# A nanobody against a viral S-adenosylmethionine decarboxylase

The starting design was a nanobody modelled against a mostly helical face of S-adenosylmethionine decarboxylase from a viral metagenome.

Target sequence: MNSSHPIITKGTHIILDLKEIENNEILKYEKDIREILDIISIEFKLNVVGRIIHQFEPFGVTGVYVLSESHLSIHTFVEEKKIAMDLYTCKDFDENERLITFIKNIFNPCVCDYKIIDR

Starting nanobody: QVQLQESGGGLVQAGGSLRLSCAASGSISDKNLLGWYRQAPGKQRELVAAIITARHLAYANSVKGRFTISRDNAANTVYLQMNSLKPEDTAVYYCNVARSDDLDDVSDYWGQGTQVTVSS

A model of the two together, with the target as the first chain:
């Protein structure tokens, strides 16, 4: 018998590089980055099923959120005042521009380079 | 449960000022997002200003230098001071407070909104 529910294999992958972030305090510590990723997850209804967040010494954070839709990741480069982020979701995510704008408003980078990839 | 009530909206001429208030029925001191959003007709809701992680202030580029978000934990109130208002600021403004420090215990509360209309 064929499946009664189609399997969704298409996805959208957003890759973000945020540069020249004026307030680099927000980049330093796990707690701040965790709360920001949680806020993004709530705002865009991303279902987080697991997470690993690592604090580097003396500063810097790598975080990976496992989503039922795929993943959300962040790397902060405190001395370079930069963030690398990506979000991959297996569903039709039609809020790409709103998401990018939301993240820009949180971190206030002077430069935001991004790519949106259909997979 | 936390209920939020916005006030302070209205009609104002361009260049004018308004102060929005968001009164909460419960404590806001344990929330890691206190924010103001706005939605103009036919547009998606956008973040205007937020206090994140209790100390980081975030603003939409279009309002920087003109709007200031603040909080009074004792009064359970979030404010948005809006100066140098432009017709483009015309929207319904919504207060949001949220907590998610473990994603298993998420709270996310919204007000009903208050209209701000800026006439030229």
């Amino acid at each position: 018998m064929n499946s009664s529910h189609p399997i969704i294999t298409k996805g959208t992958h957003i890759i973000l590089d945020l540069k020249e972030i004026e307030n680099n305090e927000i980049l330093k510590y796990e707690k701040d980055i965790r709360e920001i990723l949680d806020i993004i997850s709530i705002e865009f209804k991303l279902n987080v099923v697991g997470r690993i967040i690592h604090q580097f010494e003396p500063f810097g954070v790598t975080g990976v959120y496992v989503l039922s839709e795929s993943h959300l990741s962040i790397h902060t480069f405190v001395e370079e005042k930069k963030i690398a982020m990506d979000l991959y979701t297996c569903k039709d995510f039609d809020e790409n521009e709103r998401l990018i704008t939301f993240i820009k408003n949180i971190f206030n980078p002077c430069v935001c380079d991004y790519k949106i990839i259909d997979r | 449960q936390v209920q939020l009530q916005e006030s302070g909206g209205g009609l104002v001429q361009a260049g004018g000022s308004l102060r929005l208030s968001c009164a909460a029925s419960g404590s806001i001191s344990d929330k890691n997002l206190l924010g103001w959003y706005r939605q103009a007709p036919g547009k998606q809701r956008e973040l205007v200003a937020a206090i994140i992680t209790a100390r980081h202030l975030a603003y939409a580029n279009s309002v920087k230098g003109r709007f200031t978000i603040s909080r009074d934990n004792a009064a359970n109130t979030v404010y948005l001071q809006m100066n140098s208002l432009k017709p483009e600021d015309t929207a319904v403004y919504y207060c949001n407070v949220a907590r998610s420090d473990d994603l298993d215990d998420v709270s996310d509360y919204w007000g009903q909104g208050t209209q701000v209309t800026v006439s030229s």

Numbering runs sequentially along each chain, with no antibody scheme. The nanobody's CDR1 lay against the target's E35 and I39. CDR2 reached from the target's N23, I26 and D32 across to I39 and I106, while CDR3 touched D38, I42, V48 and Y65. The framework also took part, meeting the target's E43, R98, F102 and N108.

All structures and binding effects here are model predictions, and experiments might show otherwise. Each mutant was compared with the working design, the best one up to that point.

## L to P at position 103

With L to P at position 103, in CDR3, predicted affinity fell. The leucine had rested against the target's D38, V48 and Y65, whereas proline met R51 instead. The nanobody's V106 also lost contact with the target's I42. Proline has a short reach and restricts the backbone, so it may have reshaped the loop.

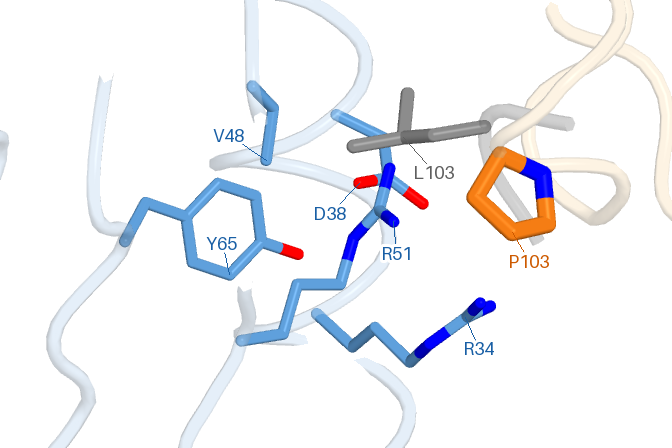
L to P at position 103 near the target's D38, V48, R51 and Y65, with the old side chain gray, the new one orange and target residues blue. Dashes in these pictures mark polar contacts in a single prediction; the text counts only contacts that most of the models share.

## S to G at position 100

S to G at position 100, also in CDR3, left computed binding about the same. Serine had touched the target's D38, and glycine only grazed D38, I42 and R51. The serine's contact apparently contributed little, and the working design stayed as it was.

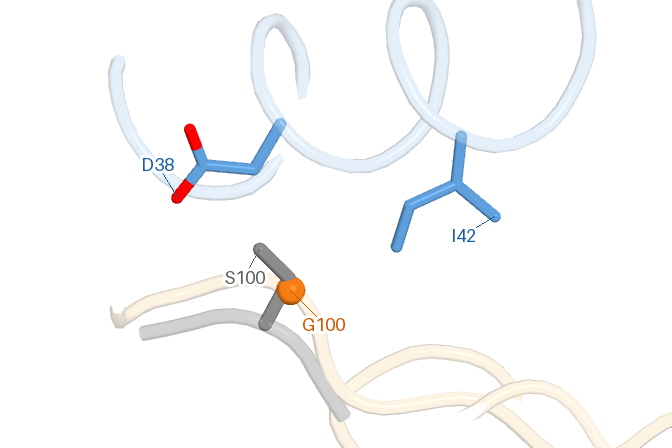
S to G at position 100, with the target's D38 and I42.

## N to L at position 32

The mutant with N to L at position 32, in CDR1, came out ahead in the prediction. Asparagine had lain against the target's E35. Leucine kept that contact and reached I39 too, while the nanobody's V106 picked up the target's D38. A nonpolar side chain plausibly covered the exposed isoleucine better than an amide could. This mutant became the working design.

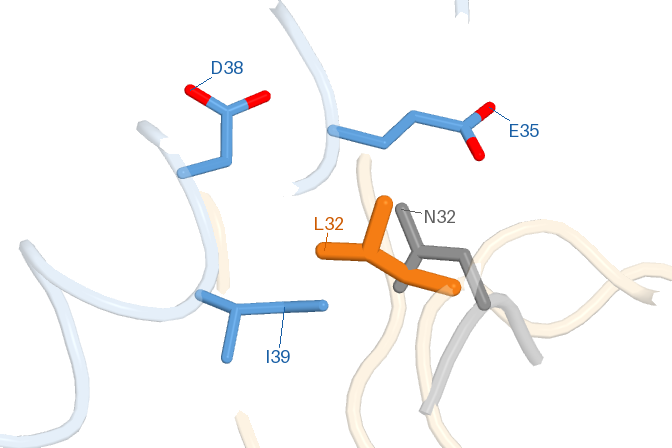
N to L at position 32, with the target's E35, D38 and I39.

## L to E at position 33

Next door in CDR1, L to E at position 33 was expected to reduce affinity sharply. Both side chains touched the target's I39, but the mutant lost the hydrogen bond from framework Y37 to the target's E43. Placing a carboxylate against a hydrocarbon side chain, on an already acidic helix, was probably costly.

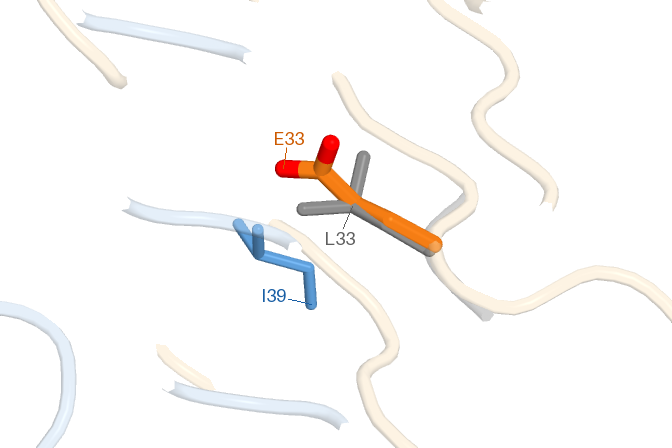
L to E at position 33, with the target's I39.

## I to S at position 52

Computed binding went down steeply with I to S at position 52, in CDR2. The isoleucine had bridged the target's I39 and I106, which sit on different helices. The serine mutant could not be placed reliably on the target. A small, polar side chain presumably could not fill that hydrophobic space.

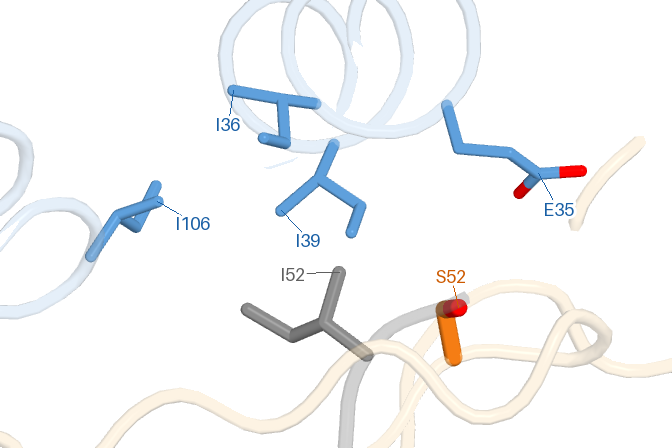
I to S at position 52, with the target's E35, I36, I39 and I106.

## L to F at position 33

L to F at position 33 came out behind in the prediction. Phenylalanine still met the target's I39, but the nanobody's L32 and I52 both lost it, and V106 left the target's D38. A new contact between the nanobody's A58 and the target's I106 did not compensate. The ring seemed to crowd out its neighbours, suggesting that size mattered as well as hydrophobicity.

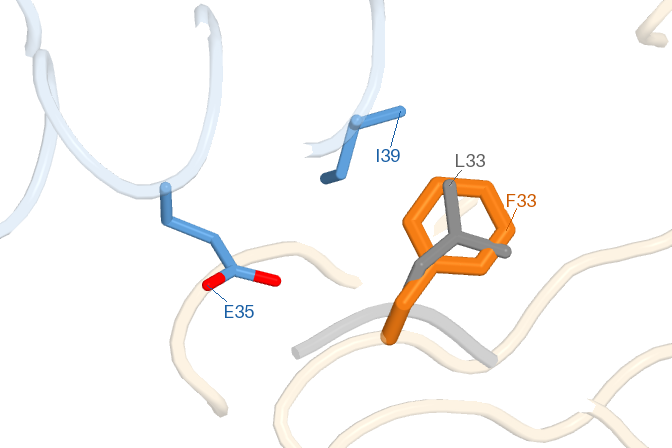
L to F at position 33, with the target's E35 and I39.

## Y to D at position 59

For Y to D at position 59, in CDR2, predicted affinity fell a long way. Tyrosine had only brushed the target's N105, and aspartate was similarly loose against N105 and N108. These contacts did not explain the result. The added negative charge or an effect on the nanobody's own structure may have been responsible.

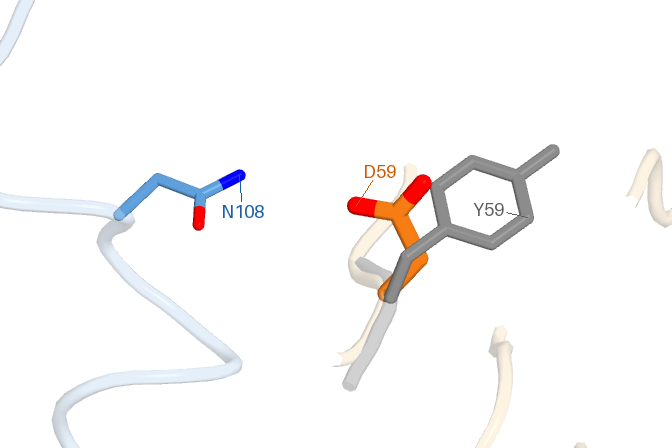
Y to D at position 59, with the target's N108.

## H to N at position 56

H to N at position 56, in CDR2, was expected to reduce affinity greatly. Histidine had rested on the target's I26 and formed hydrogen bonds to N23 and the backbone of I106. With asparagine, no dependable binding arrangement emerged. An amide can form similar bonds, but it may have lacked the ring's reach and flat surface.

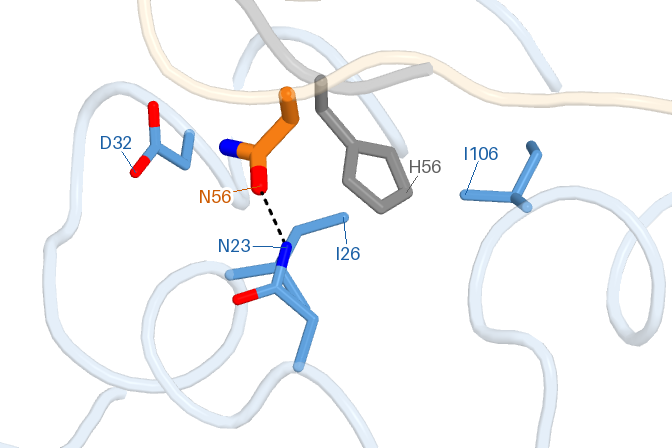
H to N at position 56, with the target's N23, I26, D32 and I106.

## H to M at position 56

The mutant carrying H to M at position 56 finished far behind in the prediction. Methionine settled against the target's I26, I36 and I106, but histidine's hydrogen bonds were gone. Taken with the asparagine result, this suggested that the site needed shape and hydrogen bonding together.

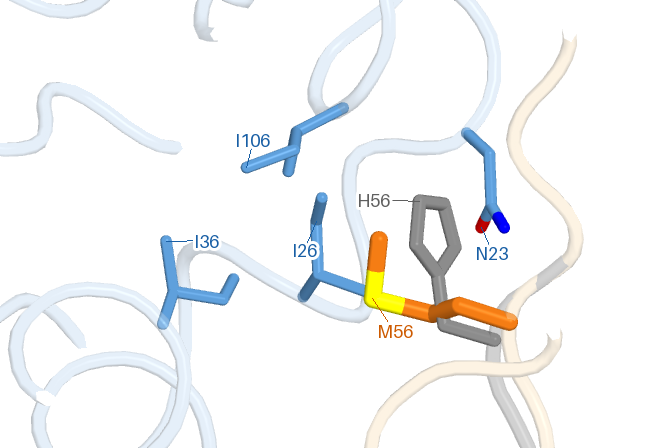
H to M at position 56, with the target's N23, I26, I36 and I106.

## R to Y at position 55

With R to Y at position 55, in CDR2, predicted affinity rose. Arginine had formed a salt bridge with the target's D32. Tyrosine hydrogen-bonded to that same aspartate and lay against both D32 and I26. Exposed salt bridges often yield little because water competes for the charges, so covering I26 while keeping a polar link was probably the better trade. The working design now carried L32 and Y55.

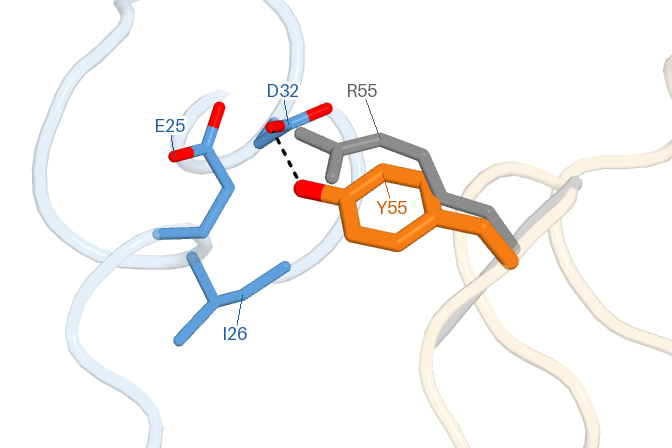
R to Y at position 55, with the target's E25, I26 and D32.

## H to N at position 56, alongside Y55

H to N at position 56 was then tried in the new working design, and computed binding dropped heavily. Here histidine touched the target's I26 and bonded to the backbone of I106, without the earlier bond to N23. The asparagine mutant again had no trustworthy placement, so the neighbouring tyrosine evidently could not cover for the histidine.

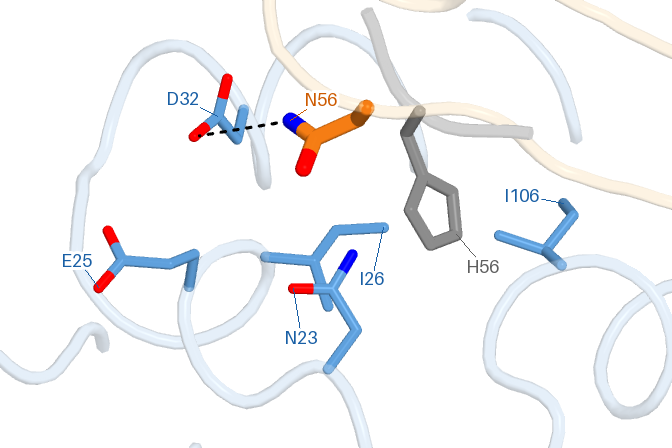
H to N at position 56 in the Y55 design, with the target's N23, I26, D32 and I106.

## I to A at position 52

I to A at position 52 came out far behind in the prediction. Isoleucine had spanned the target's I39 and I106, and with alanine the position of the nanobody became uncertain. Because alanine is nonpolar, this pointed to lost bulk as a problem in itself, beyond the polarity that serine had introduced.

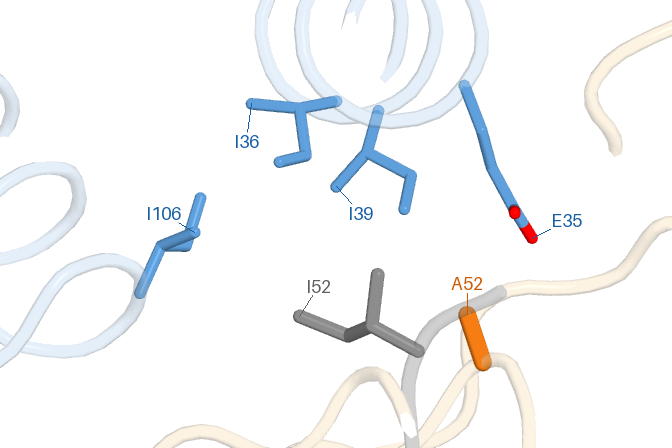
I to A at position 52, with the target's E35, I36, I39 and I106.

## I to N at position 52

Predicted affinity fell sharply with I to N at position 52. In place of isoleucine's fit between the target's I39 and I106, there was no convincing complex. Asparagine is closer to isoleucine in size but is polar, so the site appeared to need both bulk and hydrocarbon character.

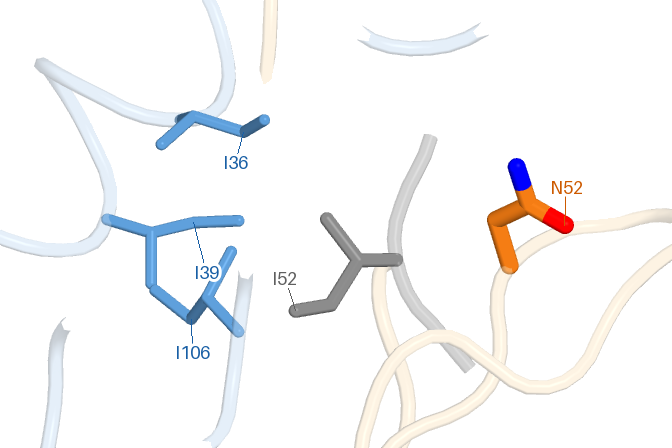
I to N at position 52, laid onto the earlier design's pose, with the target's I36, I39 and I106.

## D to Q at position 108

D to Q at position 108, in CDR3, made no real difference to computed binding. Aspartate and glutamine both leaned on the target's I42. That contact apparently did not depend on charge, and the working design kept its aspartate.

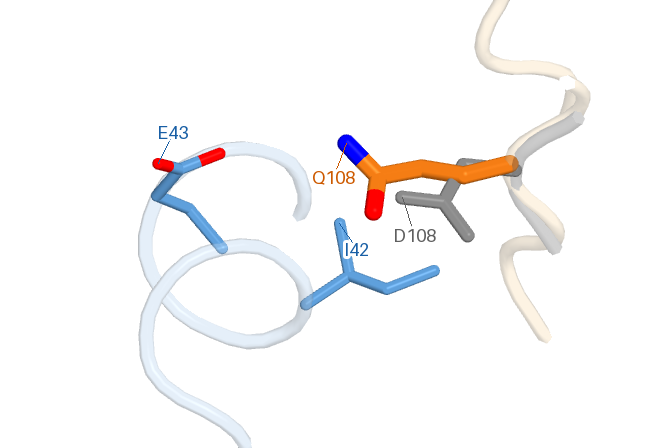
D to Q at position 108, with the target's I42 and E43.

## Y to Q at position 59

The mutant with Y to Q at position 59 came out level in the prediction. Where tyrosine had only skimmed the target's N105, glutamine formed a backbone-to-backbone hydrogen bond with it, and the nanobody's A58 met the target's I106. The extra contacts brought no clear gain, and Y59 stayed. Since the ring proved dispensable, aspartate's earlier penalty more likely came from its charge or short length.

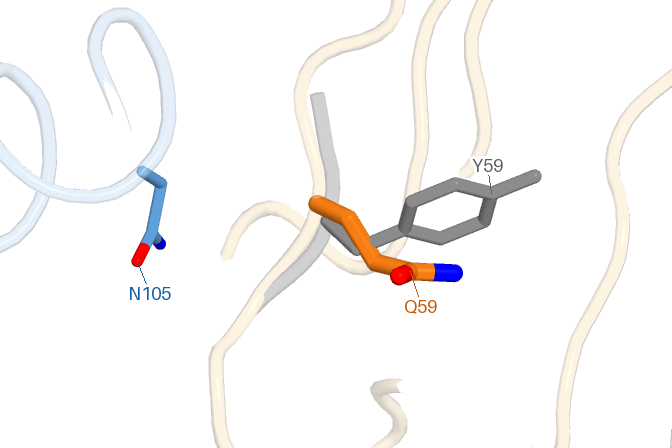
Y to Q at position 59, with the target's N105.

## T to N at position 53

T to N at position 53, in CDR2, sent computed binding far down. In the working design, threonine sat against the target's D32 and E35. Asparagine kept the E35 contact and formed hydrogen bonds to the target's K31 and D32, so the contacts alone did not account for the loss. Threonine's compact, branched shape may have suited the loop better.

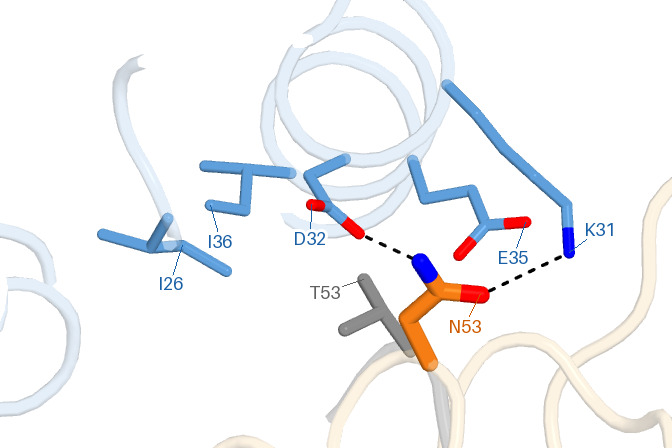
T to N at position 53, with the target's K31, D32 and E35.

## L to G at position 33

L to G at position 33 was expected to reduce affinity by a wide margin. Leucine's contact with the target's I39 gave way to a backbone hydrogen bond with E35. Elsewhere, the nanobody's L32 lost the target's I39, Y37 lost its bond to E43, and Y55 came away from I26. Such scattered losses suggested that the leucine helped seat the whole interface.

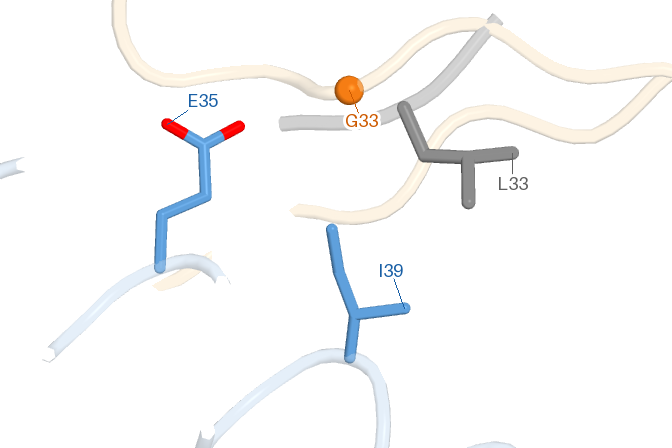
L to G at position 33, with the target's E35 and I39.

## L to P at position 32

Predicted affinity fell with L to P at position 32. Proline touched the target's E35 and I39, as leucine had, and the nanobody's S100 gained a hydrogen bond to the target's D38. However, the nanobody's I52 lost the target's I39. Proline's constrained backbone may have disturbed the hydrophobic cluster there, and the leucine was kept.

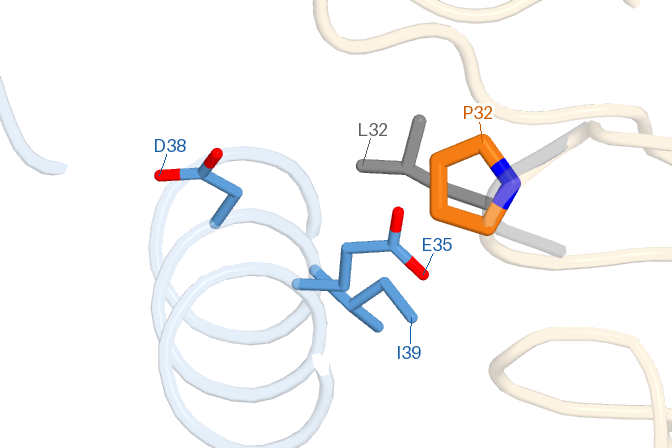
L to P at position 32, with the target's E35, D38 and I39.

## The best design and what this target wants

The best design combined N to L at position 32 with R to Y at position 55. It came out far ahead of the start in the prediction, with a confidently modelled interface.

Final nanobody: QVQLQESGGGLVQAGGSLRLSCAASGSISDKLLLGWYRQAPGKQRELVAAIITAYHLAYANSVKGRFTISRDNAANTVYLQMNSLKPEDTAVYYCNVARSDDLDDVSDYWGQGTQVTVSS

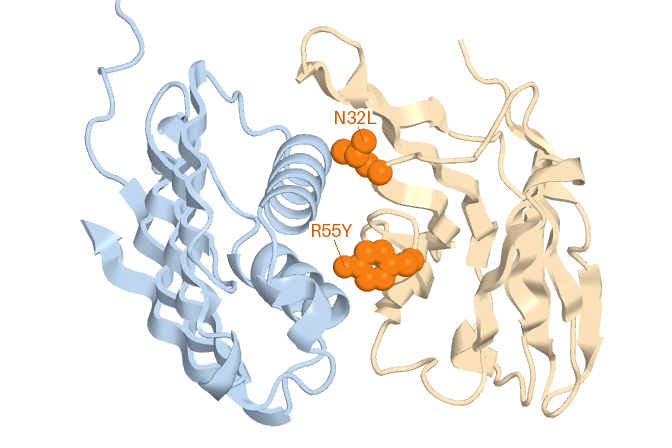
The final complex, with the target pale blue, the nanobody pale orange and the side chains that differ from the start as orange spheres.

The predictions favored covering the target's exposed isoleucines with well-fitted side chains. Around the target's I39, that meant leucines at nanobody positions 32 and 33, and an isoleucine at 52 that also reached the target's I106. Near the target's I26 and D32, they favored a compact threonine at nanobody position 53, with rings that could also hydrogen-bond: tyrosine at 55 and histidine at 56. Framework contacts from Y37, Q44, L47 and K64 persisted, though none was mutated. Glycine at nanobody position 100 and glutamine at 59 or 108 were tolerated without gain.

The predictions disfavored small or polar residues at nanobody position 52, either tested replacement for H56, and asparagine at 53. They also went against charge, extra bulk or a missing side chain at 33, aspartate at 59, and proline at 32 or 103. Although the target's surface was acidic, modelled binding gained from close nonpolar coverage, and an added hydrogen bond did not make up for a poorer fit.